The target is lysozyme.

Target sequence: MKNLKDWIKKQEAFKSHPYLDTVGKLTIGWGRNIEDNGISKDEADYLFDNDFARCQRELAPFPWYVNSPQNVQDALMNMCFNLGIGRLLGFRKMIMALTAKDYTKAAIEALDSKWAEQVGQRAKDVALMMRQG

Starting nanobody (VHH), numbered sequentially along the chain: QVQLQESGGGLVQAGGSLRLSCAGSGRTDGIVLMAWFRQAPGKEREFVSSIDLFSDGTVYRDSVKGRFTIARDNAANAVYLQMNSLKPEDTAVYYCAAVDGNNGRWYWGQGTQVTVSS

Modelled complex:
């Protein structure tokens, strides 16, 4: 005996990336028309929690993250959430400073970046957070 | 372009020990971190331990601290995970991983099975 939810999911087929449905609407998942319906705040919170946990998992292997004070960890989480881990690892001078526990220099190096130019005040707030450690 | 090969897995009784090895080959000069992850059936892959190749700093998941030790041997171009006081909950496929610092890419081995019986 098939479950109704399983039957509908089979009919809709899962798509992890956006596609156009039969009438040209942007759709994702098991047939959610996100163009017209969007997502709810509860759905957005669920996605946020997943993305936040991903950043935690991605940073967890790095001693310069794990051994830093909480304020520095929060700054690095903020950067990882915005940039992704791949781009964050490219901040080599910042990471060298973090490894040396020189959080003033780490903040300076974080600001010396195209990311800082692109995000403006966010980068200044993140750098201030690093210095308080 | 980094290839990782794990070895040392097997069946062991609770309380026993195993040593896992991971040999890296190919273009390893950009690697900044090597790590062990594990995955039990029906569960997500989880971090176990890592070593930073520039500072020799190490990280352990809390549940393995004091029981597992990660170390490297630059002469053999290898990373080891010494697993002591093994518990049935340590049963999993163990994966070696490496991170290229130039592009942030992770490279993964094929995995080695560790089974801890009661």
């Amino acid at each position: 005996m098939k479950n109704l939810k399983d039957w509908i999911k089979k009919q809709e087929a899962f798509k992890s990336h956006p596609y156009l449905d039969t009438v040209g609407k942007l759709t994702i998942g098991w047939g959610r028309n996100i163009e017209d319906n969007g997502i709810s705040k509860d759905e957005a919170d669920y996605l946020f929690d997943n993305d936040f946990a991903r950043c935690q998992r991605e940073l967890a292997p790095f001693p310069w993250y794990v051994n830093s004070p909480q304020n520095v960890q929060d700054a690095l989480m903020n950067m990882c959430f915005n940039l992704g881990i791949g781009r964050l690892l490219g901040f080599r001078k910042m990471i060298m400073a973090l490894t040396a526990k020189d959080y003033t220099k780490a903040a300076i190096e974080a600001l010396d970046s195209k990311w800082a130019e692109q995000v403006g005040q966010r980068a200044k707030d993140v750098a201030l957070m690093m210095r308080q450690g | 372009q980094v290839q990782l090969q794990e070895s040392g897995g097997g069946l062991v009784q609770a309380g026993g020990s195993l040593r896992l090895s991971c040999a890296g080959s190919g273009r390893t000069d950009g690697i900044v971190l090597m790590a062990w992850f594990r995955q039990a059936p029906g569960k997500e892959r989880e971090f176990v331990s890592s070593i930073d190749l520039f500072s020799d700093g190490t990280v352990y998941r809390d549940s393995v601290k004091g029981r597992f030790t990660i170390a490297r041997d630059n002469a053999a171009n290898a990373v080891y995970l010494q697993m002591n006081s093994l518990k049935p909950e340590d049963t999993a496929v163990y994966y070696c991983a490496a991170v290229d610092g130039n592009n942030g890419r992770w490279y993964w081995g094929q995995g080695t099975q560790v089974t801890v019986s009661s």

All structures and binding effects here are model predictions, and experiments might show otherwise.

## Round 1

The edits are S50→Y and S55→N in the binder's CDR2 and G101→K in CDR3. S50 lies against target P61 and hydrogen-bonds to its backbone, S55 grazes target T99, and G101 brushes target L89 and R92.

The variant scores level with the starting design, which is retained. It docks differently, with Y50 against target R57 and neither N55 nor K101 making a lasting contact. Tyrosine may be too large for the serine's place beside the proline, with the new pose offering comparable compensation.

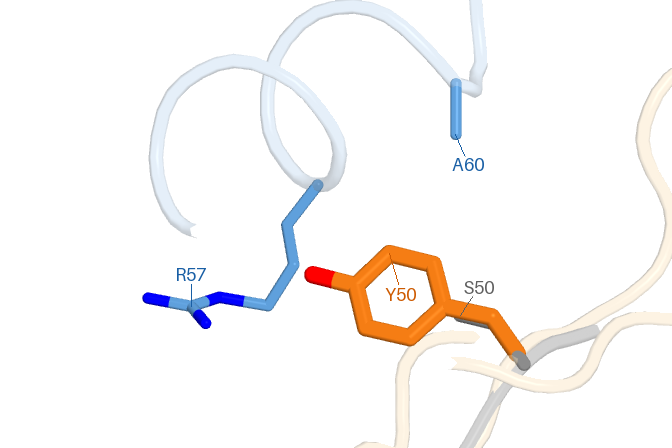
S50→Y near target R57 and A60, with the old binder overlaid on the new pose, the old side chain gray, the new one orange and target residues blue. Here and below, any dashes link polar atoms that lie close in one sampled model; only those that persist from model to model count as bonds in the text.

## Round 2

This round combines V32→I in CDR1 with N102→D and R105→A in CDR3. Binder N102 hydrogen-bonds to target R92, while V32 and R105 have no stable partner on the target.

Together the edits are predicted to boost binding greatly, and all three are carried forward in the best design so far. None of the new residues holds a steady contact, so the contacts do not explain the gain. Adding an acid and removing an arginine might suit the positive charge of target R92, but no edit can be credited individually.

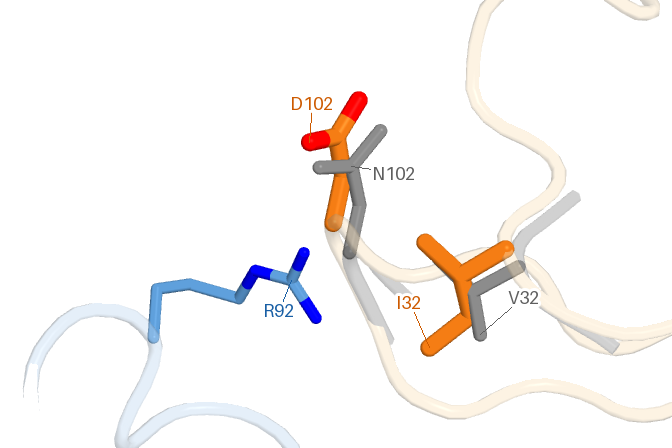
N102→D and V32→I, shown with target R92.

## Round 3

Next come L33→N in CDR1 and D52→R and S55→R in CDR2. Binder L33 rests on target P61 and F62, D52 lies against target P63, and S55 just reaches target T99.

The variant scores far below the best design so far and is dropped. It has no reliable modelled placement on the target. A polar amide is probably a poor substitute for leucine on nonpolar rings, and the arginines add bulk and charge, but these effects cannot be separated.

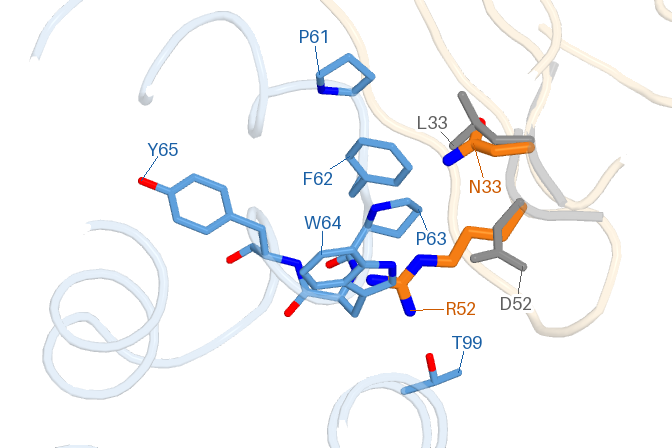
L33→N and D52→R, with the variant overlaid on the earlier pose near target P61, F62, P63 and T99.

## Round 4

The only edit is G101→S, at the CDR3 glycine that skims target L89 and R92.

Predicted binding is essentially unchanged, so glycine stays. The serine makes the same faint contacts, which suggests that a small side chain fits at this edge of the interface but gains little there.

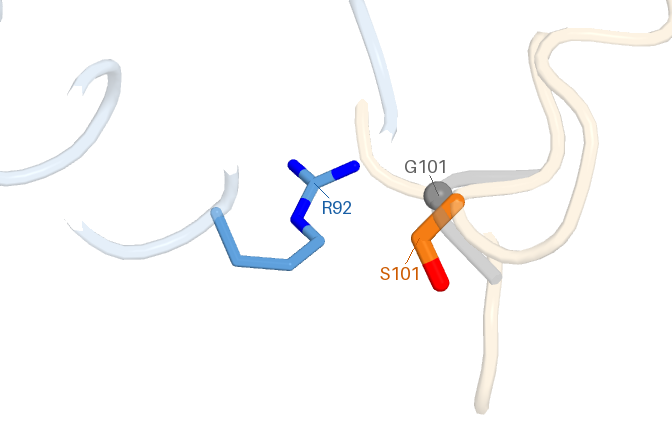
G101→S beside target R92.

## Round 5

S50→N and G57→T in CDR2 accompany G101→R in CDR3. Binder S50 supplies the hydrogen bond to the backbone of target P61, G57 grazes target P63, and G101 sits lightly by target L89 and R92.

The combination is predicted to diminish binding sharply and is not kept. The binder shifts to another pose, in which N50 and T57 both lie against target R57 and N50 hydrogen-bonds to its backbone. Binder R101 now just reaches target D49. These contacts appear to be a poor exchange for the original fit around target P61.

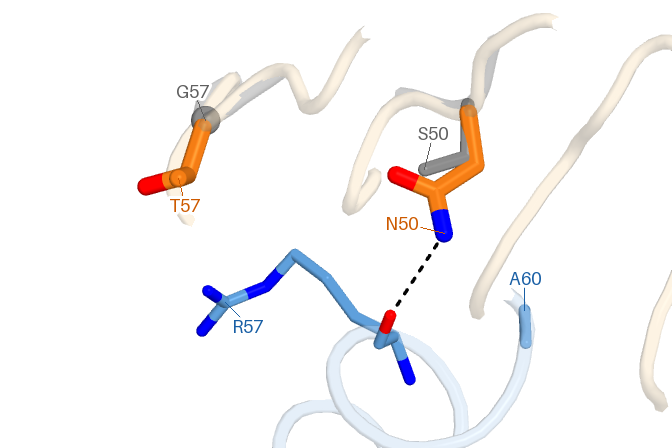
S50→N and G57→T near target R57 and A60, with the old binder overlaid on the new pose.

## Round 6

The edits are I32→A, S55→T and G101→T, one in each CDR. Binder I32 has no consistent contact, S55 brushes target T99, and G101 brushes target L89 and R92.

This variant falls far below the best design so far and is discarded. Binder T55 settles against target T99, T101 skims target G86 and L89, and A32 has no steady partner. The contacts give no clear cause. Alanine might remove support for CDR1, or a branched threonine might constrain its loop.

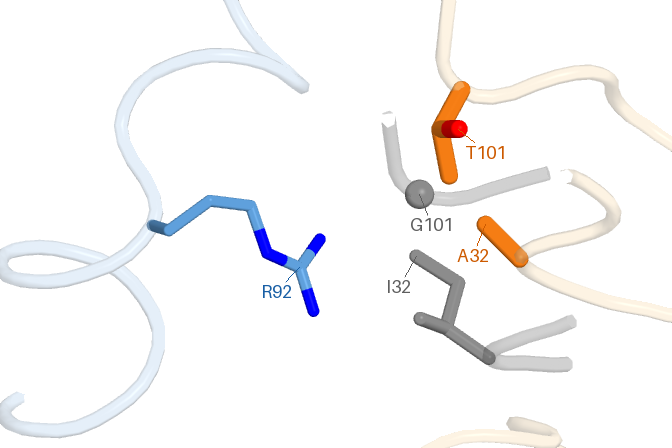
G101→T and I32→A, shown with target R92.

## Round 7

T58→I in CDR2 joins V99→L and G101→E in CDR3. Binder T58 is in slight contact with target P63, V99 rests on target F62, and G101 grazes target L89 and R92.

The result scores about even with the best design so far, and the edits are not adopted. Binder L99 reaches target L89 as well as F62, E101 forms a salt bridge with target R92, and I58 still only skims target P63. Framework residue F47 gains target A60, while binder L33 loses target P61. The gains may be offset by that loss at the center of the site.

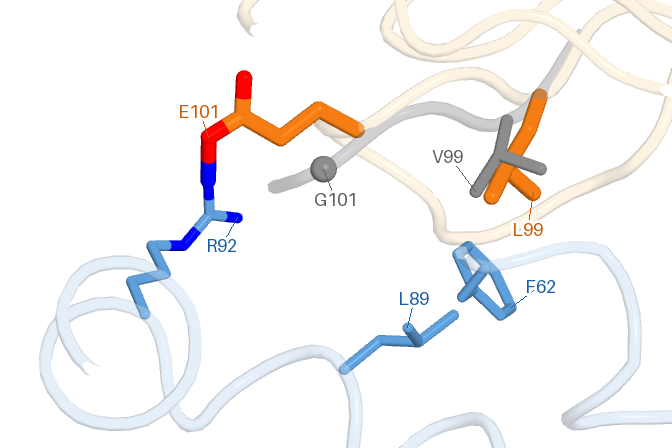
V99→L and G101→E with target F62, L89 and R92.

## Round 8

This round makes L33→I, S50→R and G101→L. Binder L33 and S50 both meet target P61, with L33 also covering target F62. Binder G101 lies at the edge, by target L89 and R92.

Predicted binding drops steeply, and the edits are set aside. With no dependable pose, there are no new contacts to read. A long, charged arginine could crowd the proline, and isoleucine changes the shape presented to the same ring, so either might contribute.

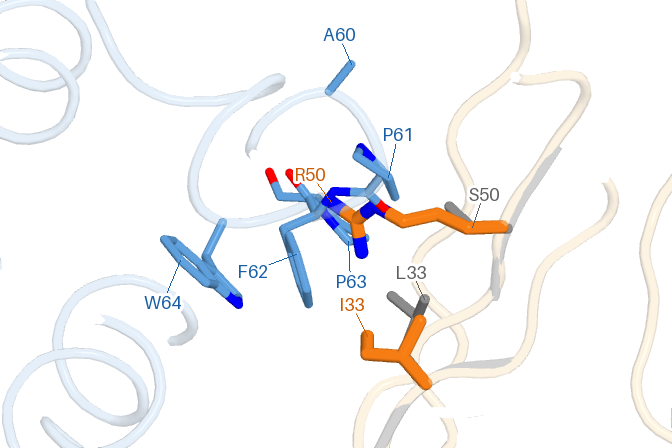
L33→I and S50→R, with the variant overlaid on the earlier pose near target A60 through W64.

## Round 9

G57→K places a long, basic side chain at the CDR2 position that lightly touches target P63.

The edit neither boosts nor diminishes predicted binding appreciably, and it is not retained. The lysine lies along target P63 and hydrogen-bonds to the backbone of target T99. The cost of immobilizing such a flexible side chain may cancel the benefit of these contacts.

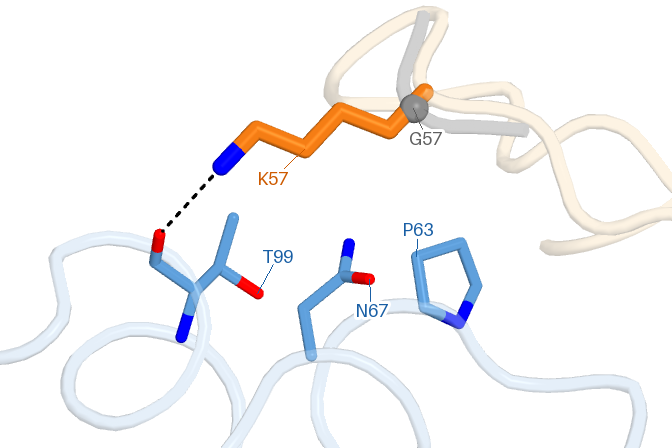
G57→K among target P63, N67 and T99.

## Round 10

V59→N alters the CDR2 valine that sits against target P63 and V66.

The variant scores well below the best design so far, so valine remains. No trustworthy pose emerges. Asparagine is close to valine in size, but its amide needs hydrogen-bond partners that proline and valine side chains cannot offer. The large loss therefore suggests that this spot needs a nonpolar group.

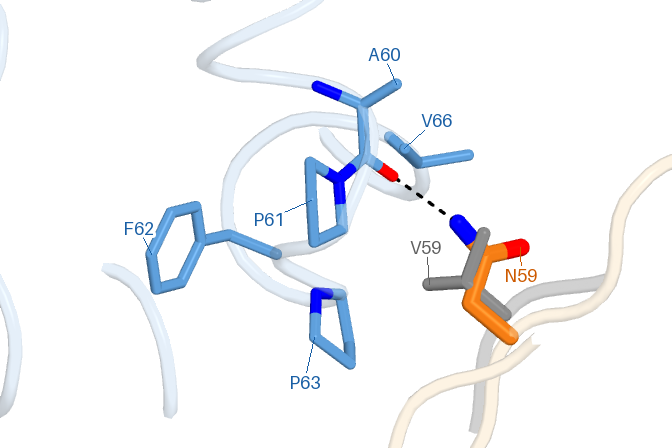
V59→N near target P61, P63 and V66.

## Round 11

D29→G removes an acidic side chain from CDR1, where it has no lasting contact with the target.

There is no real change in predicted binding, and aspartate is kept. Glycine finds no partner either, as expected for a position outside the interface.

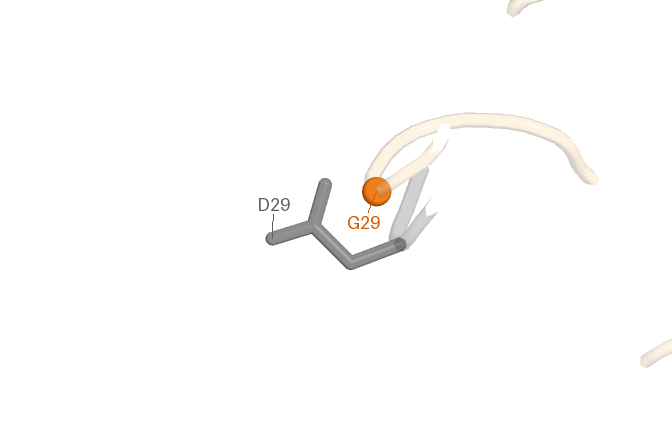
D29→G, with no target residue close enough to be drawn.

## Round 12

V59→M puts a longer nonpolar side chain in place of the binder valine that contacts target P63 and V66.

The edit is predicted to diminish binding markedly and is dropped. Methionine touches the same target residues, so the contacts alone do not account for the loss. Taken with round 10, this suggests that the site needs both the nonpolar character and the compact shape of valine.

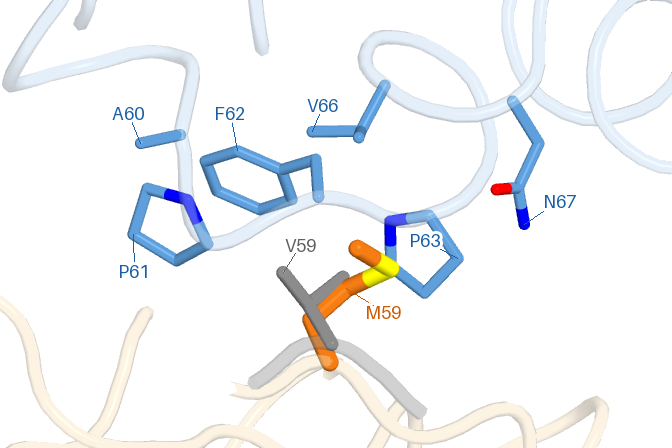
V59→M near target P63, V66 and N67.

## Round 13

G101→R is now made alone, at the binder glycine bordering target L89 and R92.

It scores on a par with the best design so far and is not carried forward. The new arginine lies against target R92, where close contact may offset the repulsion between like charges. Since this edit is tolerated alone, the loss in round 5 more likely involves the CDR2 edits.

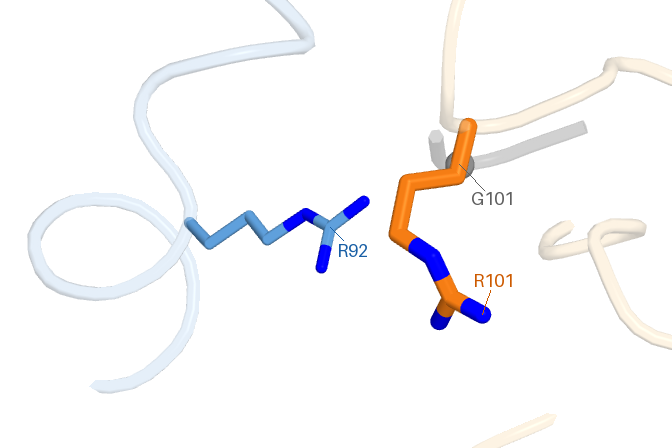
G101→R beside target R92.

## Round 14

V99→I adds a methylene group to the CDR3 residue resting on target F62.

The edit is predicted to boost binding, and this variant becomes the best design so far. Binder I99 stays on target F62, and binder I32 now lies against target F62 and L89. Isoleucine keeps valine's branching next to the backbone while filling more space, which may tighten the nonpolar cluster around the phenylalanine. The leucine of round 7 branches farther out and brought no net gain, although it came with other edits.

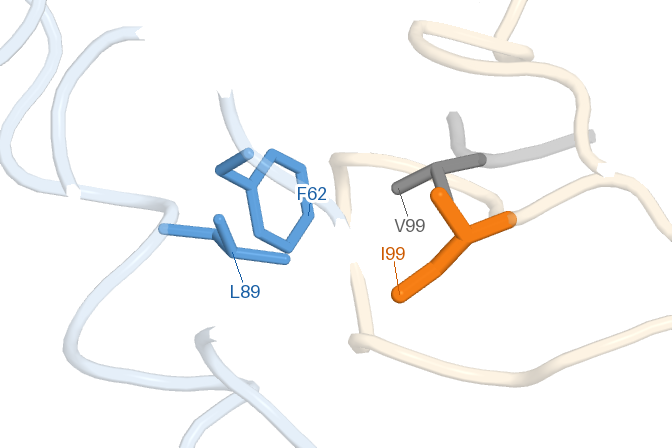
V99→I with target F62 and L89.

## Round 15

The edits are L33→W, S50→Y and S55→Q. Binder L33 covers target P61 and F62, S50 hydrogen-bonds to the backbone of target P61, and S55 grazes target T99.

The variant scores far below the best design so far and is abandoned. Its position on the target is uncertain. Two large aromatic side chains probably overfill the space around target P61, though no single edit can be blamed.

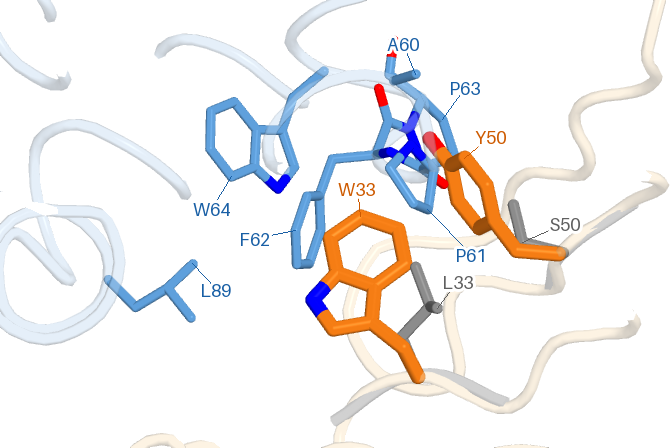
L33→W and S50→Y, with the variant overlaid on the earlier pose near target P61, F62, P63 and L89.

## Round 16

L33→I exchanges the CDR1 leucine on target P61 and F62 for its isomer.

Predicted binding falls substantially, so leucine stays. Binder I33 touches the same residues, but target P61 gains binder I99 as a neighbor and loses binder V59. Moving the branch point apparently changes how the proline is seated. This edit could also account for much of the loss in round 8.

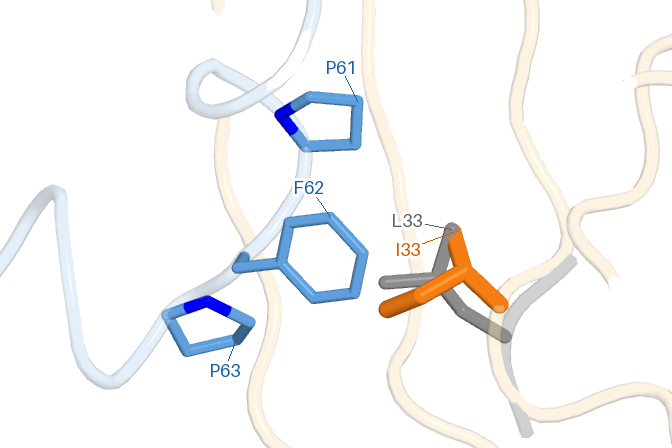
L33→I against target P61, F62 and P63.

## Round 17

S50→F replaces the CDR2 serine that sits against target P61 and hydrogen-bonds to its backbone.

The edit is predicted to diminish binding severely and is not kept. The variant finds no well-defined pose. Phenylalanine cannot make the serine's hydrogen bond and is much larger, and both differences probably work against the original docking arrangement.

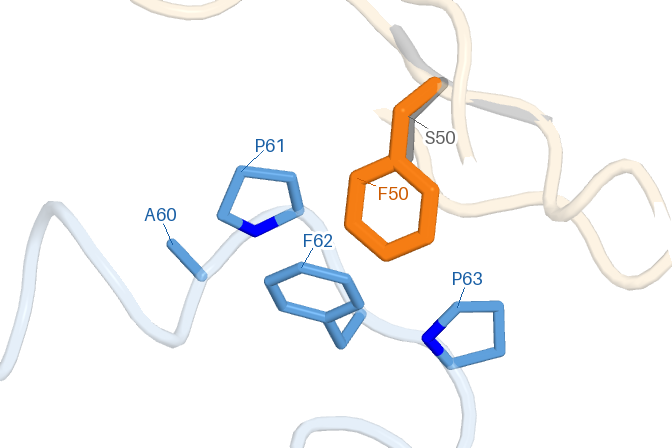
S50→F, with the variant overlaid on the earlier pose near target A60 through P63.

## Round 18

S50→Y, S55→L and G57→M all fall in CDR2. Binder S50 bonds to the backbone of target P61, while S55 and G57 skim target T99 and P63, respectively.

The variant scores far below the best design so far and is discarded. Its docking cannot be modelled with confidence. Round 17 makes the aromatic ring at binder position 50 a likely contributor. Tyrosine there scored evenly in round 1, but in another pose, with other edits and against the starting design.

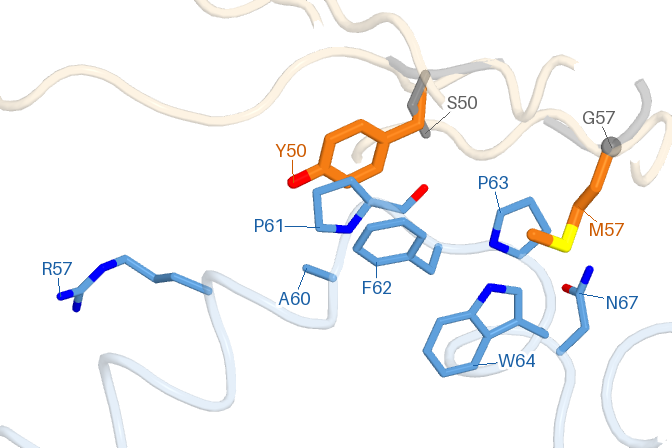
S50→Y and G57→M, with the variant overlaid on the earlier pose near target R57, P61, P63 and N67.

## What the predictions favor

The best design overall comes from round 14 and carries V32→I, V99→I, N102→D and R105→A. It scores far above the starting design, and its interface is modelled with confidence.

Final sequence: QVQLQESGGGLVQAGGSLRLSCAGSGRTDGIILMAWFRQAPGKEREFVSSIDLFSDGTVYRDSVKGRFTIARDNAANAVYLQMNSLKPEDTAVYYCAAIDGDNGAWYWGQGTQVTVSS

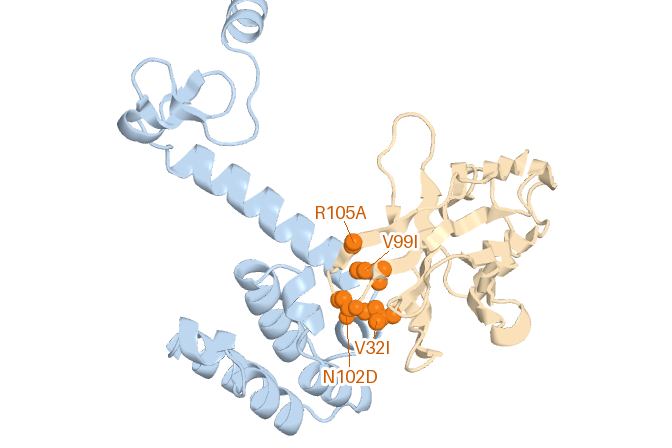
The whole final complex, with the target pale blue, the binder pale orange and side chains that differ from the start as orange spheres.

The predictions favor a close, mostly nonpolar fit around the target's P61–F62 loop and the neighboring helical residues P63, V66 and L89. Binder L33, F47, S50, V59 and W106 surround target P61. Binder I32, L33 and I99 cover target F62, with I32 also reaching target L89. Binder D52 and V59 meet target P63, and V59 extends to target V66.

Shape appears to matter as much as chemistry. The preferred binder residues are leucine at 33, valine at 59 and isoleucine at 99, with a small serine at 50 to hydrogen-bond to the target backbone. Isoleucine at 32 and aspartate at 102, which forms a salt bridge with target R92 in the final model, belong to the favored design, although they arrived together with A105 and their separate contributions are unknown.

Binder positions 29, 57 and 101 tolerate the single edits tried, but added contacts at the edge bring no predicted gain. The changes to avoid are bulky residues at binder position 50, polar or longer ones at 59, and replacement of L33, even by its isomer.